The target is a DUF2853 family protein from Flavobacteriaceae, and the sequence used may be one domain of it. Its binding site is a mainly helical surface with an adjoining loop.

Target: MSKLDEKVGQYIEDVTKIVDKPDIDLLRKIAESMGPSIYNSDANTVASSDEEELKRVRKNFLVGKLGMEDSDKLNIAINAVIEKYGKSNRNKHRVVVYYLLTKYFNKEQVFK

Starting nanobody (VHH): QVQLVESGGGLVQAGGSLRLSCAASGFTGDLYVMHWYRQAPGKEREWVAAILLSSGIIHYADSVKGRFTISRDNAKNTVYLQMNSLKPEDTAVYYCNVEEYTDGTLFRTYWGQGTQVTVSA

Predicted structure:
Amino acid sequence: MSKLDEKVGQYIEDVTKIVDKPDIDLLRKIAESMGPSIYNSDANTVASSDEEELKRVRKNFLVGKLGMEDSDKLNIAINAVIEKYGKSNRNKHRVVVYYLLTKYFNKEQVFK
Amino acid sequence: QVQLVESGGGLVQAGGSLRLSCAASGFTGDLYVMHWYRQAPGKEREWVAAILLSSGIIHYADSVKGRFTISRDNAKNTVYLQMNSLKPEDTAVYYCNVEEYTDGTLFRTYWGQGTQVTVSA
């Protein structure tokens, strides 16, 4: 069992609680695209109460990876995804946040 | 079927105020985002503001922050845009837009017919 397989297993646990029809292949491809950062506890979660962290999600993922036009409009999507993941879960996996945003904007093709 | 009806547009002098309404019906999904957009003649449609209907979280475009306020009346399924300190640059057709999400995925997008706002110098 690879380190990646173990991490993807953790992401699957969360995603299956959030959505009815999880796309496991997409989830794995997003994890692969993030590289070694998924193994770094300082970098592999999103603190949803941290405004600067949410700005980095917008700049680095939505704009930088998904190719979205940078705009304050993107902030509402981040809020919607955080709400969908669950308010009480303080340690949200970054891969799962990115998965939900990819689905939010129908940007699956970025990870083919 | 979701239906959107905008109202409240009109002619106003610079510095004046208008309040736009977007009445919505027919919601069946689990998550909705309501947006205001505007489009001036010959220009691309511009995002103005949005509200996440479940939590009431609101965001504004920089060009309208401090002058425009979005609010809602969930009992009436109505979102409002209060526009203060209006400038000639705010002249546009204003559109209500709703994005419906089901199971975390964008399911459908709805647009109203638009309401004209004209700000004279």
């Amino acid at each position: 069992m690879s380190k990646l397989d173990e991490k993807v297993g953790q992401y699957i646990e969360d995603v299956t609680k959030i959505v009815d029809k999880p796309d496991i292949d997409l989830l794995r491809k997003i994890a692969e695209s993030m590289g070694p950062s998924i193994y770094n506890s300082d970098a592999n979660t999103v603190a949803s109460s941290d405004e600067e962290e949410l700005k980095r999600v917008r700049k680095n993922f939505l704009v930088g990876k998904l190719g979205m036009e940078d705009s304050d409009k993107l902030n509402i999507a981040i809020n919607a995804v955080i709400e969908k993941y669950g308010k009480s879960n303080r340690n949200k996996h970054r891969v799962v946040v990115y998965y939900l945003l990819t689905k939010y904007f129908n940007k699956e093709q970025v990870f083919k | 079927q979701v239906q959107l009806v905008e109202s409240g547009g009109g002619l106003v002098q610079a510095g004046g105020s208008l309040r736009l309404s977007c009445a919505a019906s027919g919601f069946t999904g689990d998550l909705y985002v309501m947006h205001w957009y505007r489009q001036a003649p010959g220009k691309e449609r511009e995002w103005v503001a949005a509200i996440l209907l479940s939590s009431g979280i609101i965001h504004y475009a920089d060009s309208v922050k401090g002058r425009f306020t979005i609010s809602r009346d969930n009992a009436k399924n109505t979102v409002y845009l209060q526009m203060n300190s209006l400038k000639p640059e705010d002249t546009a057709v204003y559109y209500c837009n709703v994005e419906e999400y089901t199971d975390g995925t964008l399911f459908r997008t709805y647009w109203g017919q638009g309401t004209q706002v004209t700000v004279s110098a």

Residues are numbered sequentially along each chain, not by an antibody scheme. The site centres on the target's helical stretch from Asp72 to Lys84, flanked by Leu100, Lys103, Tyr104 and the segment from Ile18 to Asp20. None of these nanobodies has been made or assayed, and all structures and binding effects are predictions. Each mutant is compared with the parent, the best design up to that point.

L31Y+D103E has a negative predicted effect. In CDR3, the binder's Asp103 rests against target Val19 and Asp20 and hydrogen-bonds to the backbone of Asp20 and Lys21. Glu103 loses these contacts but keeps the unfavourable proximity to the like-charged Asp20. In CDR1, Tyr31 is as peripheral as the leucine it replaces, so the loss at 103 is the likelier cause.

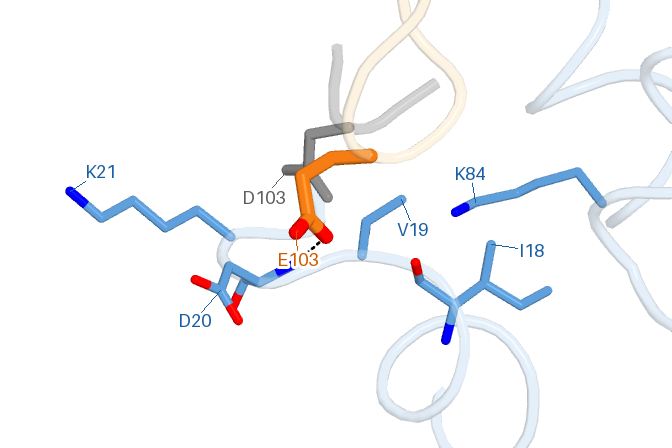
D103E near target Val19, Asp20 and Lys21, with the old side chain in gray, the new one in orange and target residues in blue. Each close-up shows one of several predicted models, with close polar atoms joined by dashes; the discussion ignores those that don't recur across predictions.

For I51V+S55V+I57Y, the predicted effect is strongly negative, and no reliable complex is modelled. In the parent's CDR2, Ser55 hydrogen-bonds to target Glu83, Ile57 lies against Asn79, and Ile51 only grazes Ile76. Valine has no hydroxyl to offer Glu83, and tyrosine may crowd Asn79, but the contributions cannot be separated.

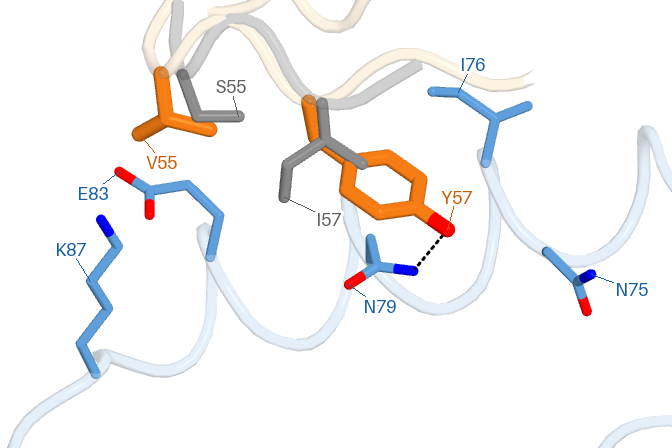
I57Y and S55V with target Ile76, Asn79 and Glu83.

D103G+T105G gives a positive predicted effect and becomes the parent. Gly103 gives up the aspartate's packing and hydrogen bonds and only brushes target residues 18 to 20, but it no longer holds a negative charge beside Asp20. Binder position 105 remains in light contact with target Lys103. Relief of repulsion and a more pliable CDR3 are both plausible explanations.

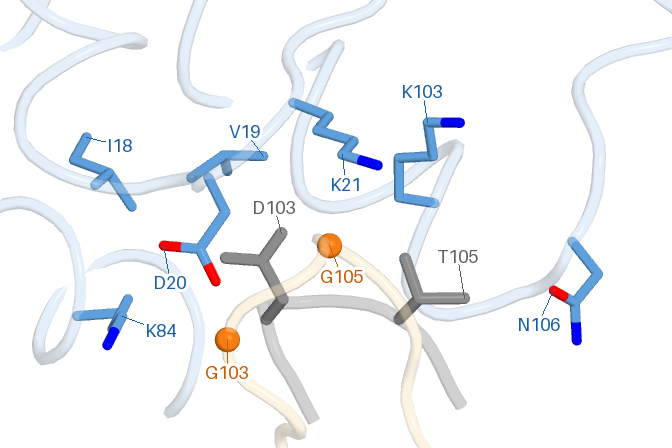
D103G and T105G near target Val19, Asp20 and Lys103.

The predicted effect of D30Y+H35Q is strongly negative, with no dependable binding mode. Replacing the binder's Asp30 removes the charge that pairs with target Lys84. The binder's His35 makes only slight contact with target Lys73, Ile76 and Tyr104, although it might help shape the surrounding binder surface. Either mutation could be responsible.

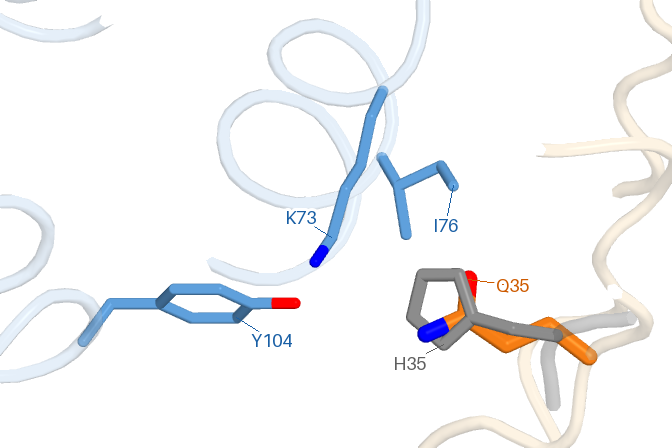
H35Q facing target Lys73, Ile76 and Tyr104.

I57W+F107L is also strongly negative in the prediction and cannot be placed on the target with confidence. The parent's Ile57 sits against target Asn79, and its Phe107 against target Tyr104. Leucine keeps position 107 hydrophobic, whereas tryptophan adds considerable bulk at 57, making it the more suspect mutation.

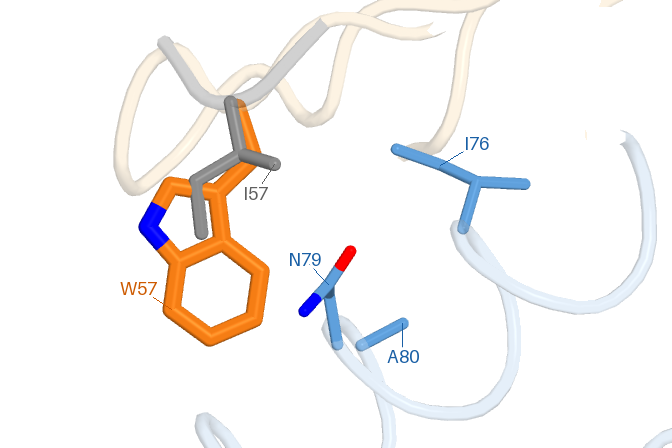
I57W overlaid on the parent's pose, beside target Ile76, Asn79 and Ala80.

With L52P+I57V, the predicted effect is strongly negative and the binding geometry is uncertain. The binder's Leu52 spans target Ile76, Asn79 and Ala80 along the helix. Proline would cover less of this surface and could distort CDR2, while valine at 57 has less reach toward Asn79.

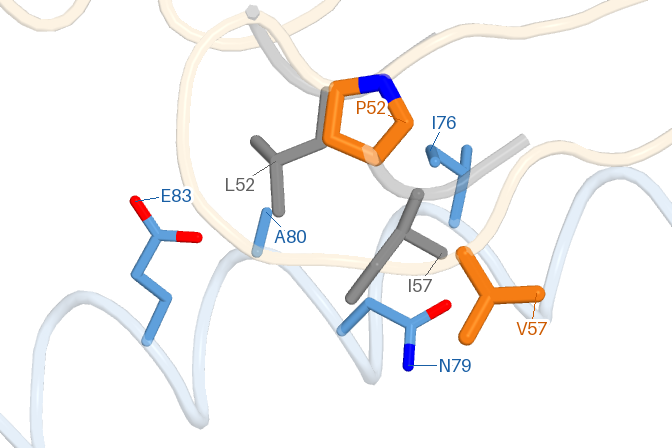
L52P and I57V overlaid on the parent's pose, with target Ile76, Asn79 and Ala80.

I51M+S55K produces a negative predicted effect. The binder's Lys55 exchanges the serine's hydrogen bond to target Glu83 for a salt bridge and side-chain packing, and Met51 stays marginal to Ile76. Binder Tyr101 also gains contact with target Tyr104. These apparent gains do not explain the result, and show that a new ion pair need not improve a design.

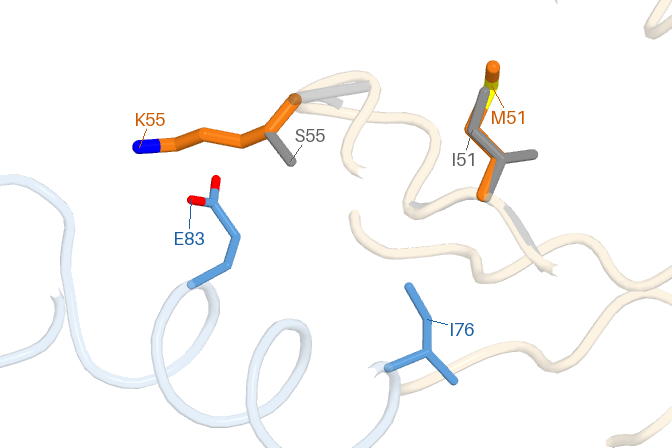
S55K and I51M with target Glu83 and Ile76.

The predicted effect of E99D+Y101F is positive, and both mutations are carried forward. The binder's Asp99 retains the glutamate's hydrogen bond and packing with target Tyr104. Phe101 keeps the tyrosine's contact with target Lys84 and adds Ile18, while binder Leu31 settles against Glu83. Removing the hydroxyl may suit the nonpolar surface near Ile18, though neither mutation is tried alone.

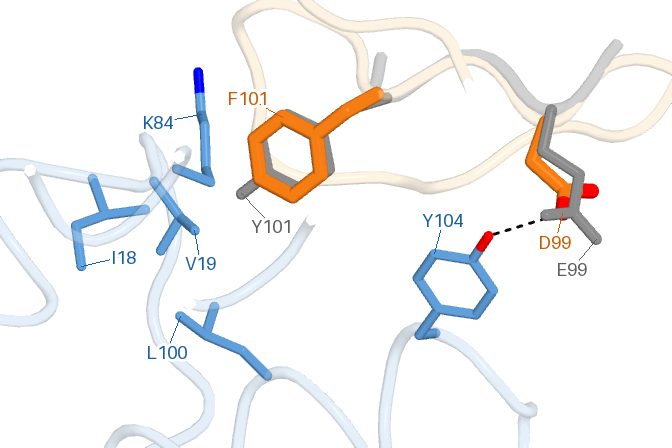
Y101F and E99D among target Ile18, Lys84 and Tyr104.

G104S+F107V is neutral in the prediction, and the parent is retained. The binder's Ser104 stays at the fringe of the target's Asp20 loop, and Val107 meets target Tyr104 as phenylalanine does, so this contact seems not to need an aromatic ring. New contacts from binder Phe101 to target Ala80 and Tyr104, and from Ser55 to Glu83, bring no net benefit.

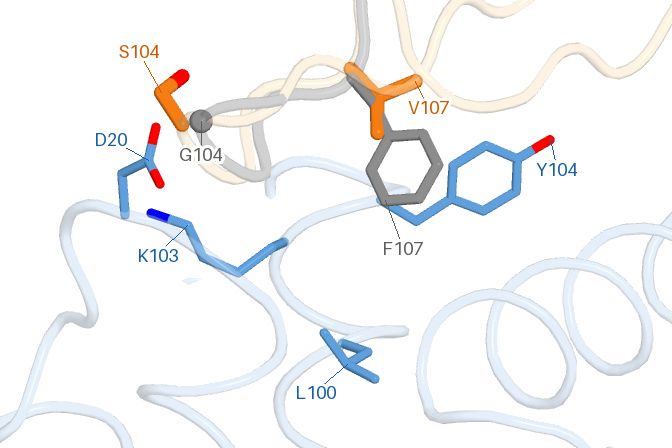
F107V and G104S with target Tyr104 and Asp20.

For A50K+F101Y+F107W, the predicted effect is strongly negative, and no convincing complex emerges. The binder's Ala50 lies directly against target Ile76, where a long, charged lysine is probably hard to accommodate. The other mutations restore a hydroxyl near target Ile18 and enlarge the ring facing target Tyr104, and may add to the penalty.

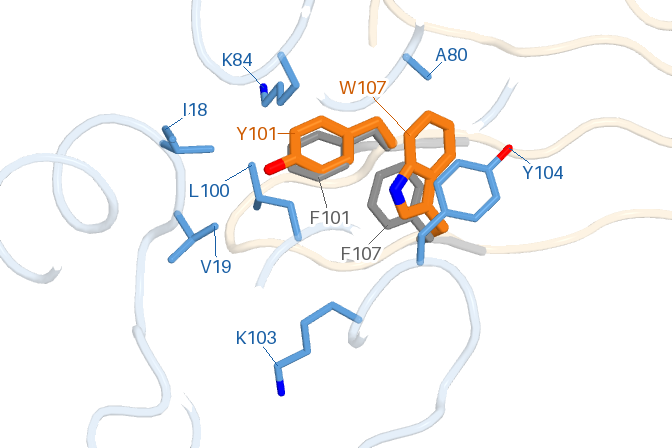
F101Y and F107W overlaid on the parent's pose, near target Ile18, Lys84 and Tyr104.

L31G+I57E+D99F has a negative predicted effect. The binder's Gly31 abandons the leucine's packing against target Ala80, Glu83 and Lys84, and Phe99 still touches target Tyr104 but cannot hydrogen-bond to it. Glu57 gains a hydrogen bond to target Asn79 as binder His59 loses its own. Binder Asp30 also loses its salt bridge to Lys84 and lies near the like-charged Glu83. The losses appear to outweigh the gains.

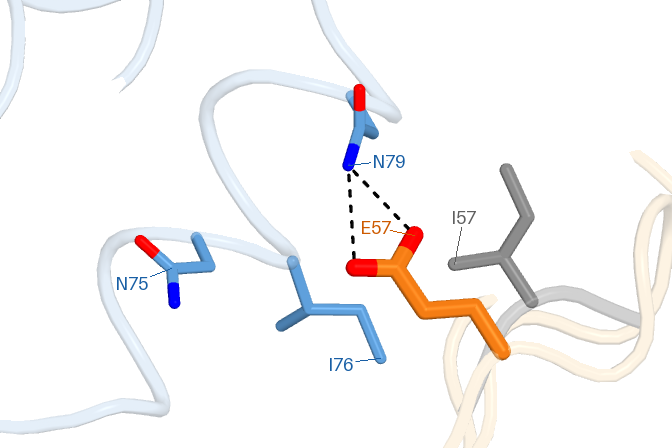
I57E beside target Asn75, Ile76 and Asn79.

A strongly negative effect is predicted for A50W+G104V, whose placement on the target is unreliable. Tryptophan probably cannot fit the space that binder Ala50 occupies against target Ile76. Valine at binder position 104, which only skirts target Val19 and Asp20 as glycine, may also restrict the CDR3 backbone.

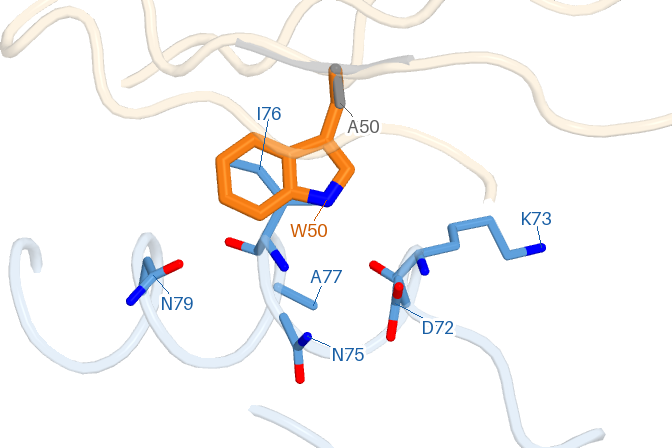
A50W overlaid on the parent's pose, with target Asp72, Lys73, Asn75 and Ile76.

V33I+F107I leaves the prediction essentially unchanged and is not adopted. The binder's Ile33 extends the valine's contact with target Ile76 to Ala80 and Tyr104, and Ile107 preserves the contact with target Tyr104. Binder Phe101 packs more widely, and the Thr102 backbone gains a hydrogen bond to target Lys84. Both mutated positions seem to tolerate isoleucine, but the added contact yields no advantage.

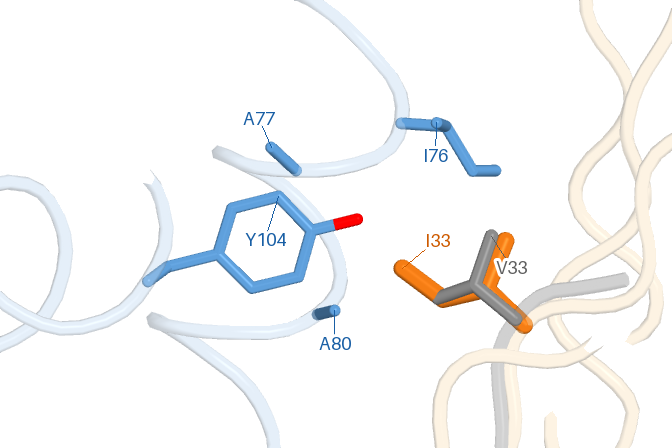
V33I with target Ile76, Ala80 and Tyr104.

For F101V+L106G+F107V, the predicted effect is positive, and this mutant becomes the parent. The binder's Val101 keeps target Lys84 and trades Ile18 for Tyr104, which Val107 also contacts. Gly106 lightly touches target Lys103, where leucine had no stable contact. Binder Leu52 gains packing against Ile76, and the Thr102 backbone hydrogen-bonds to Lys84. The gain comes despite the binder losing the Asp30 salt bridge, the Asp99 hydrogen bond and Leu31's contact with target Ala80. A less bulky CDR3 may seat better, but no single mutation can be credited.

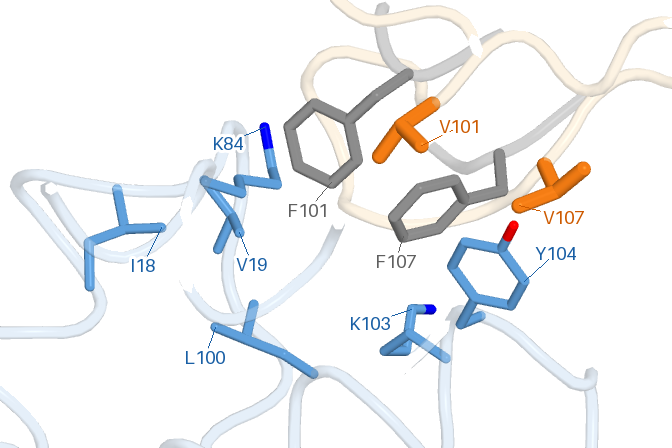
F101V and F107V near target Ile18, Lys84 and Tyr104.

The predicted effect of L31M+D99E is neutral, so the parent stands. The binder's Met31 adds target Ala80 to the leucine's contacts with Glu83 and Lys84. The longer Glu99 hydrogen-bonds to and lies against target Tyr104, which Asp99 now hardly reaches, and binder Ser55 bonds to Glu83. These polar contacts may do little more than replace bonds to water.

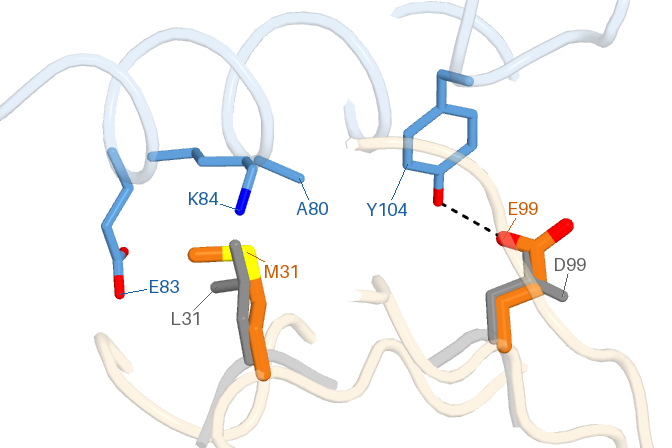
L31M and D99E with target Ala80, Glu83, Lys84 and Tyr104.

I51V+S54D+G106K gives a strongly negative predicted effect and no trustworthy model of the complex. The binder's Ser54 hydrogen-bonds to target Glu83, so aspartate would replace a donor with a repelling charge. Lys106 would likewise bring a positive charge toward target Lys103. Either could be decisive, and a contribution from the peripheral Val51 is not excluded.

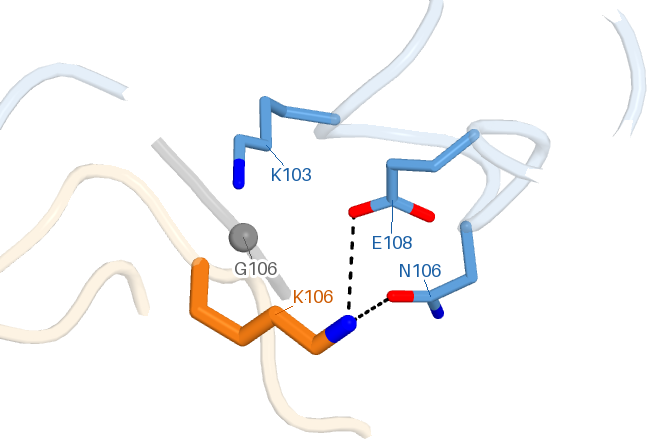
G106K near target Lys103, Asn106 and Glu108.

With V101Y+G105V, the predicted effect is negative. The binder's Tyr101 keeps target Lys84 and Tyr104, adds Val81 and hydrogen-bonds to the Leu100 backbone, while binder Asp99 regains its bond to Tyr104. However, Val105 loses the glycine's light contacts with target Val19, Lys84, Leu100, Lys103 and Tyr104, and binder Gly103 loses its backbone hydrogen bond with target Asp20. The added bulk may displace the tip of CDR3.

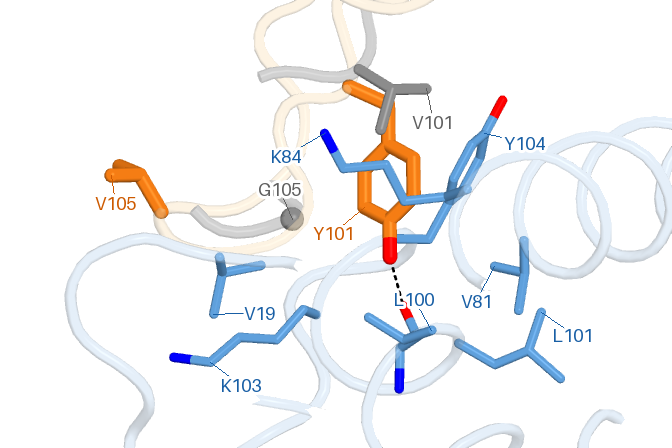
V101Y and G105V among target Val19, Val81, Lys84, Leu100 and Tyr104.

I51V+L52F+G103D is negative in the prediction. The binder's Phe52 covers the same target residues as leucine, and Val51 loses a faint contact with Ile76. Binder Val33 also leaves Ile76 as His35 and Trp47 move against it, Trp47 leaves Asp72, and the hydrogen bond to target Glu83 passes from Ser54 to Ser55. Asp103 keeps the backbone bond with target Asp20 but restores an acid near it. Shifted packing or this charge could account for the loss.

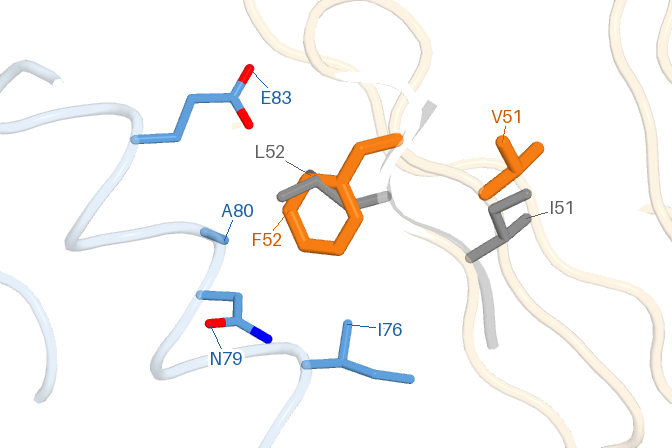
L52F and I51V with target Ile76, Asn79 and Ala80.

The predicted effect of A50I+S55A is strongly negative, and the binding mode is unresolved. The binder's Ser55 has only slight contact with target Glu83 in this parent, so crowding between Ile50 and target Ile76 is the likelier cause. This fits the outcomes with lysine and tryptophan at 50, although each came with other mutations.

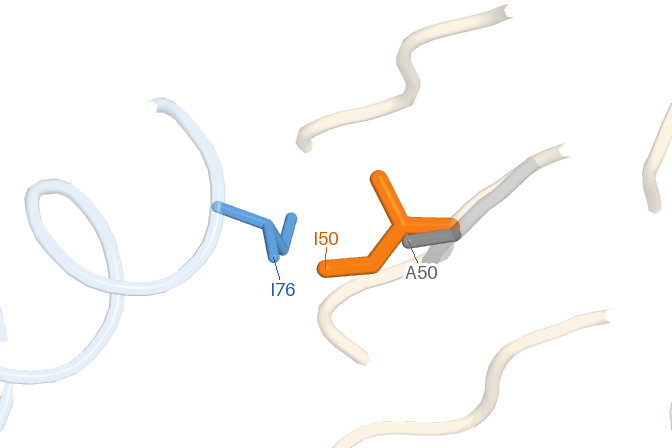
A50I overlaid on the parent's pose, against target Ile76.

The best design overall carries E99D+Y101V+D103G+T105G+L106G+F107V, all in CDR3. Its predicted effect relative to the starting nanobody is strongly positive, and its interface is modelled with confidence.

Final nanobody: QVQLVESGGGLVQAGGSLRLSCAASGFTGDLYVMHWYRQAPGKEREWVAAILLSSGIIHYADSVKGRFTISRDNAKNTVYLQMNSLKPEDTAVYYCNVDEVTGGGGVRTYWGQGTQVTVSA

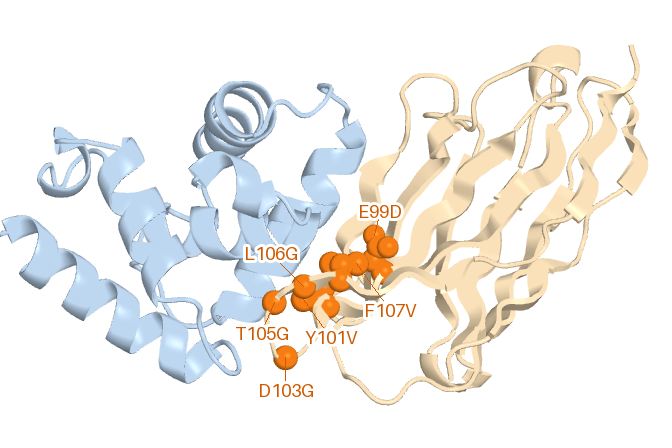
The final complex, with the target in pale blue, the binder in pale orange and side chains that differ from the start as orange spheres.

The predictions favor a close, largely nonpolar fit around target Ile76. On the binder, this comes from a small Ala50, Val33 or isoleucine in its place, and Leu52 reaching across to target Asn79 and Ala80. Binder Ile57 and His59 engage Asn79, the histidine through a hydrogen bond, and framework Trp47 covers target Asp72 and Lys73. Target Glu83 is matched by a small neutral donor, binder Ser54, and by a flexible nonpolar side chain, leucine or methionine, at binder position 31.

In CDR3, the predictions favor compact hydrophobic residues at 101 and 107 against target Tyr104, with 101 also meeting Lys84. Glycines at 103, 105 and 106 accompany a loop that binds through its backbone, from Thr102 to target Lys84 and from Gly103 to target Asp20.

The changes to avoid, inferred from combined mutations, are larger residues at binder position 50, replacement of Leu52 or Ile57, bulk at 105, and like charges facing target Asp20, Glu83 or Lys103. Extra hydrogen bonds or salt bridges do not reliably improve predicted binding, and the fit of the loops appears to matter more.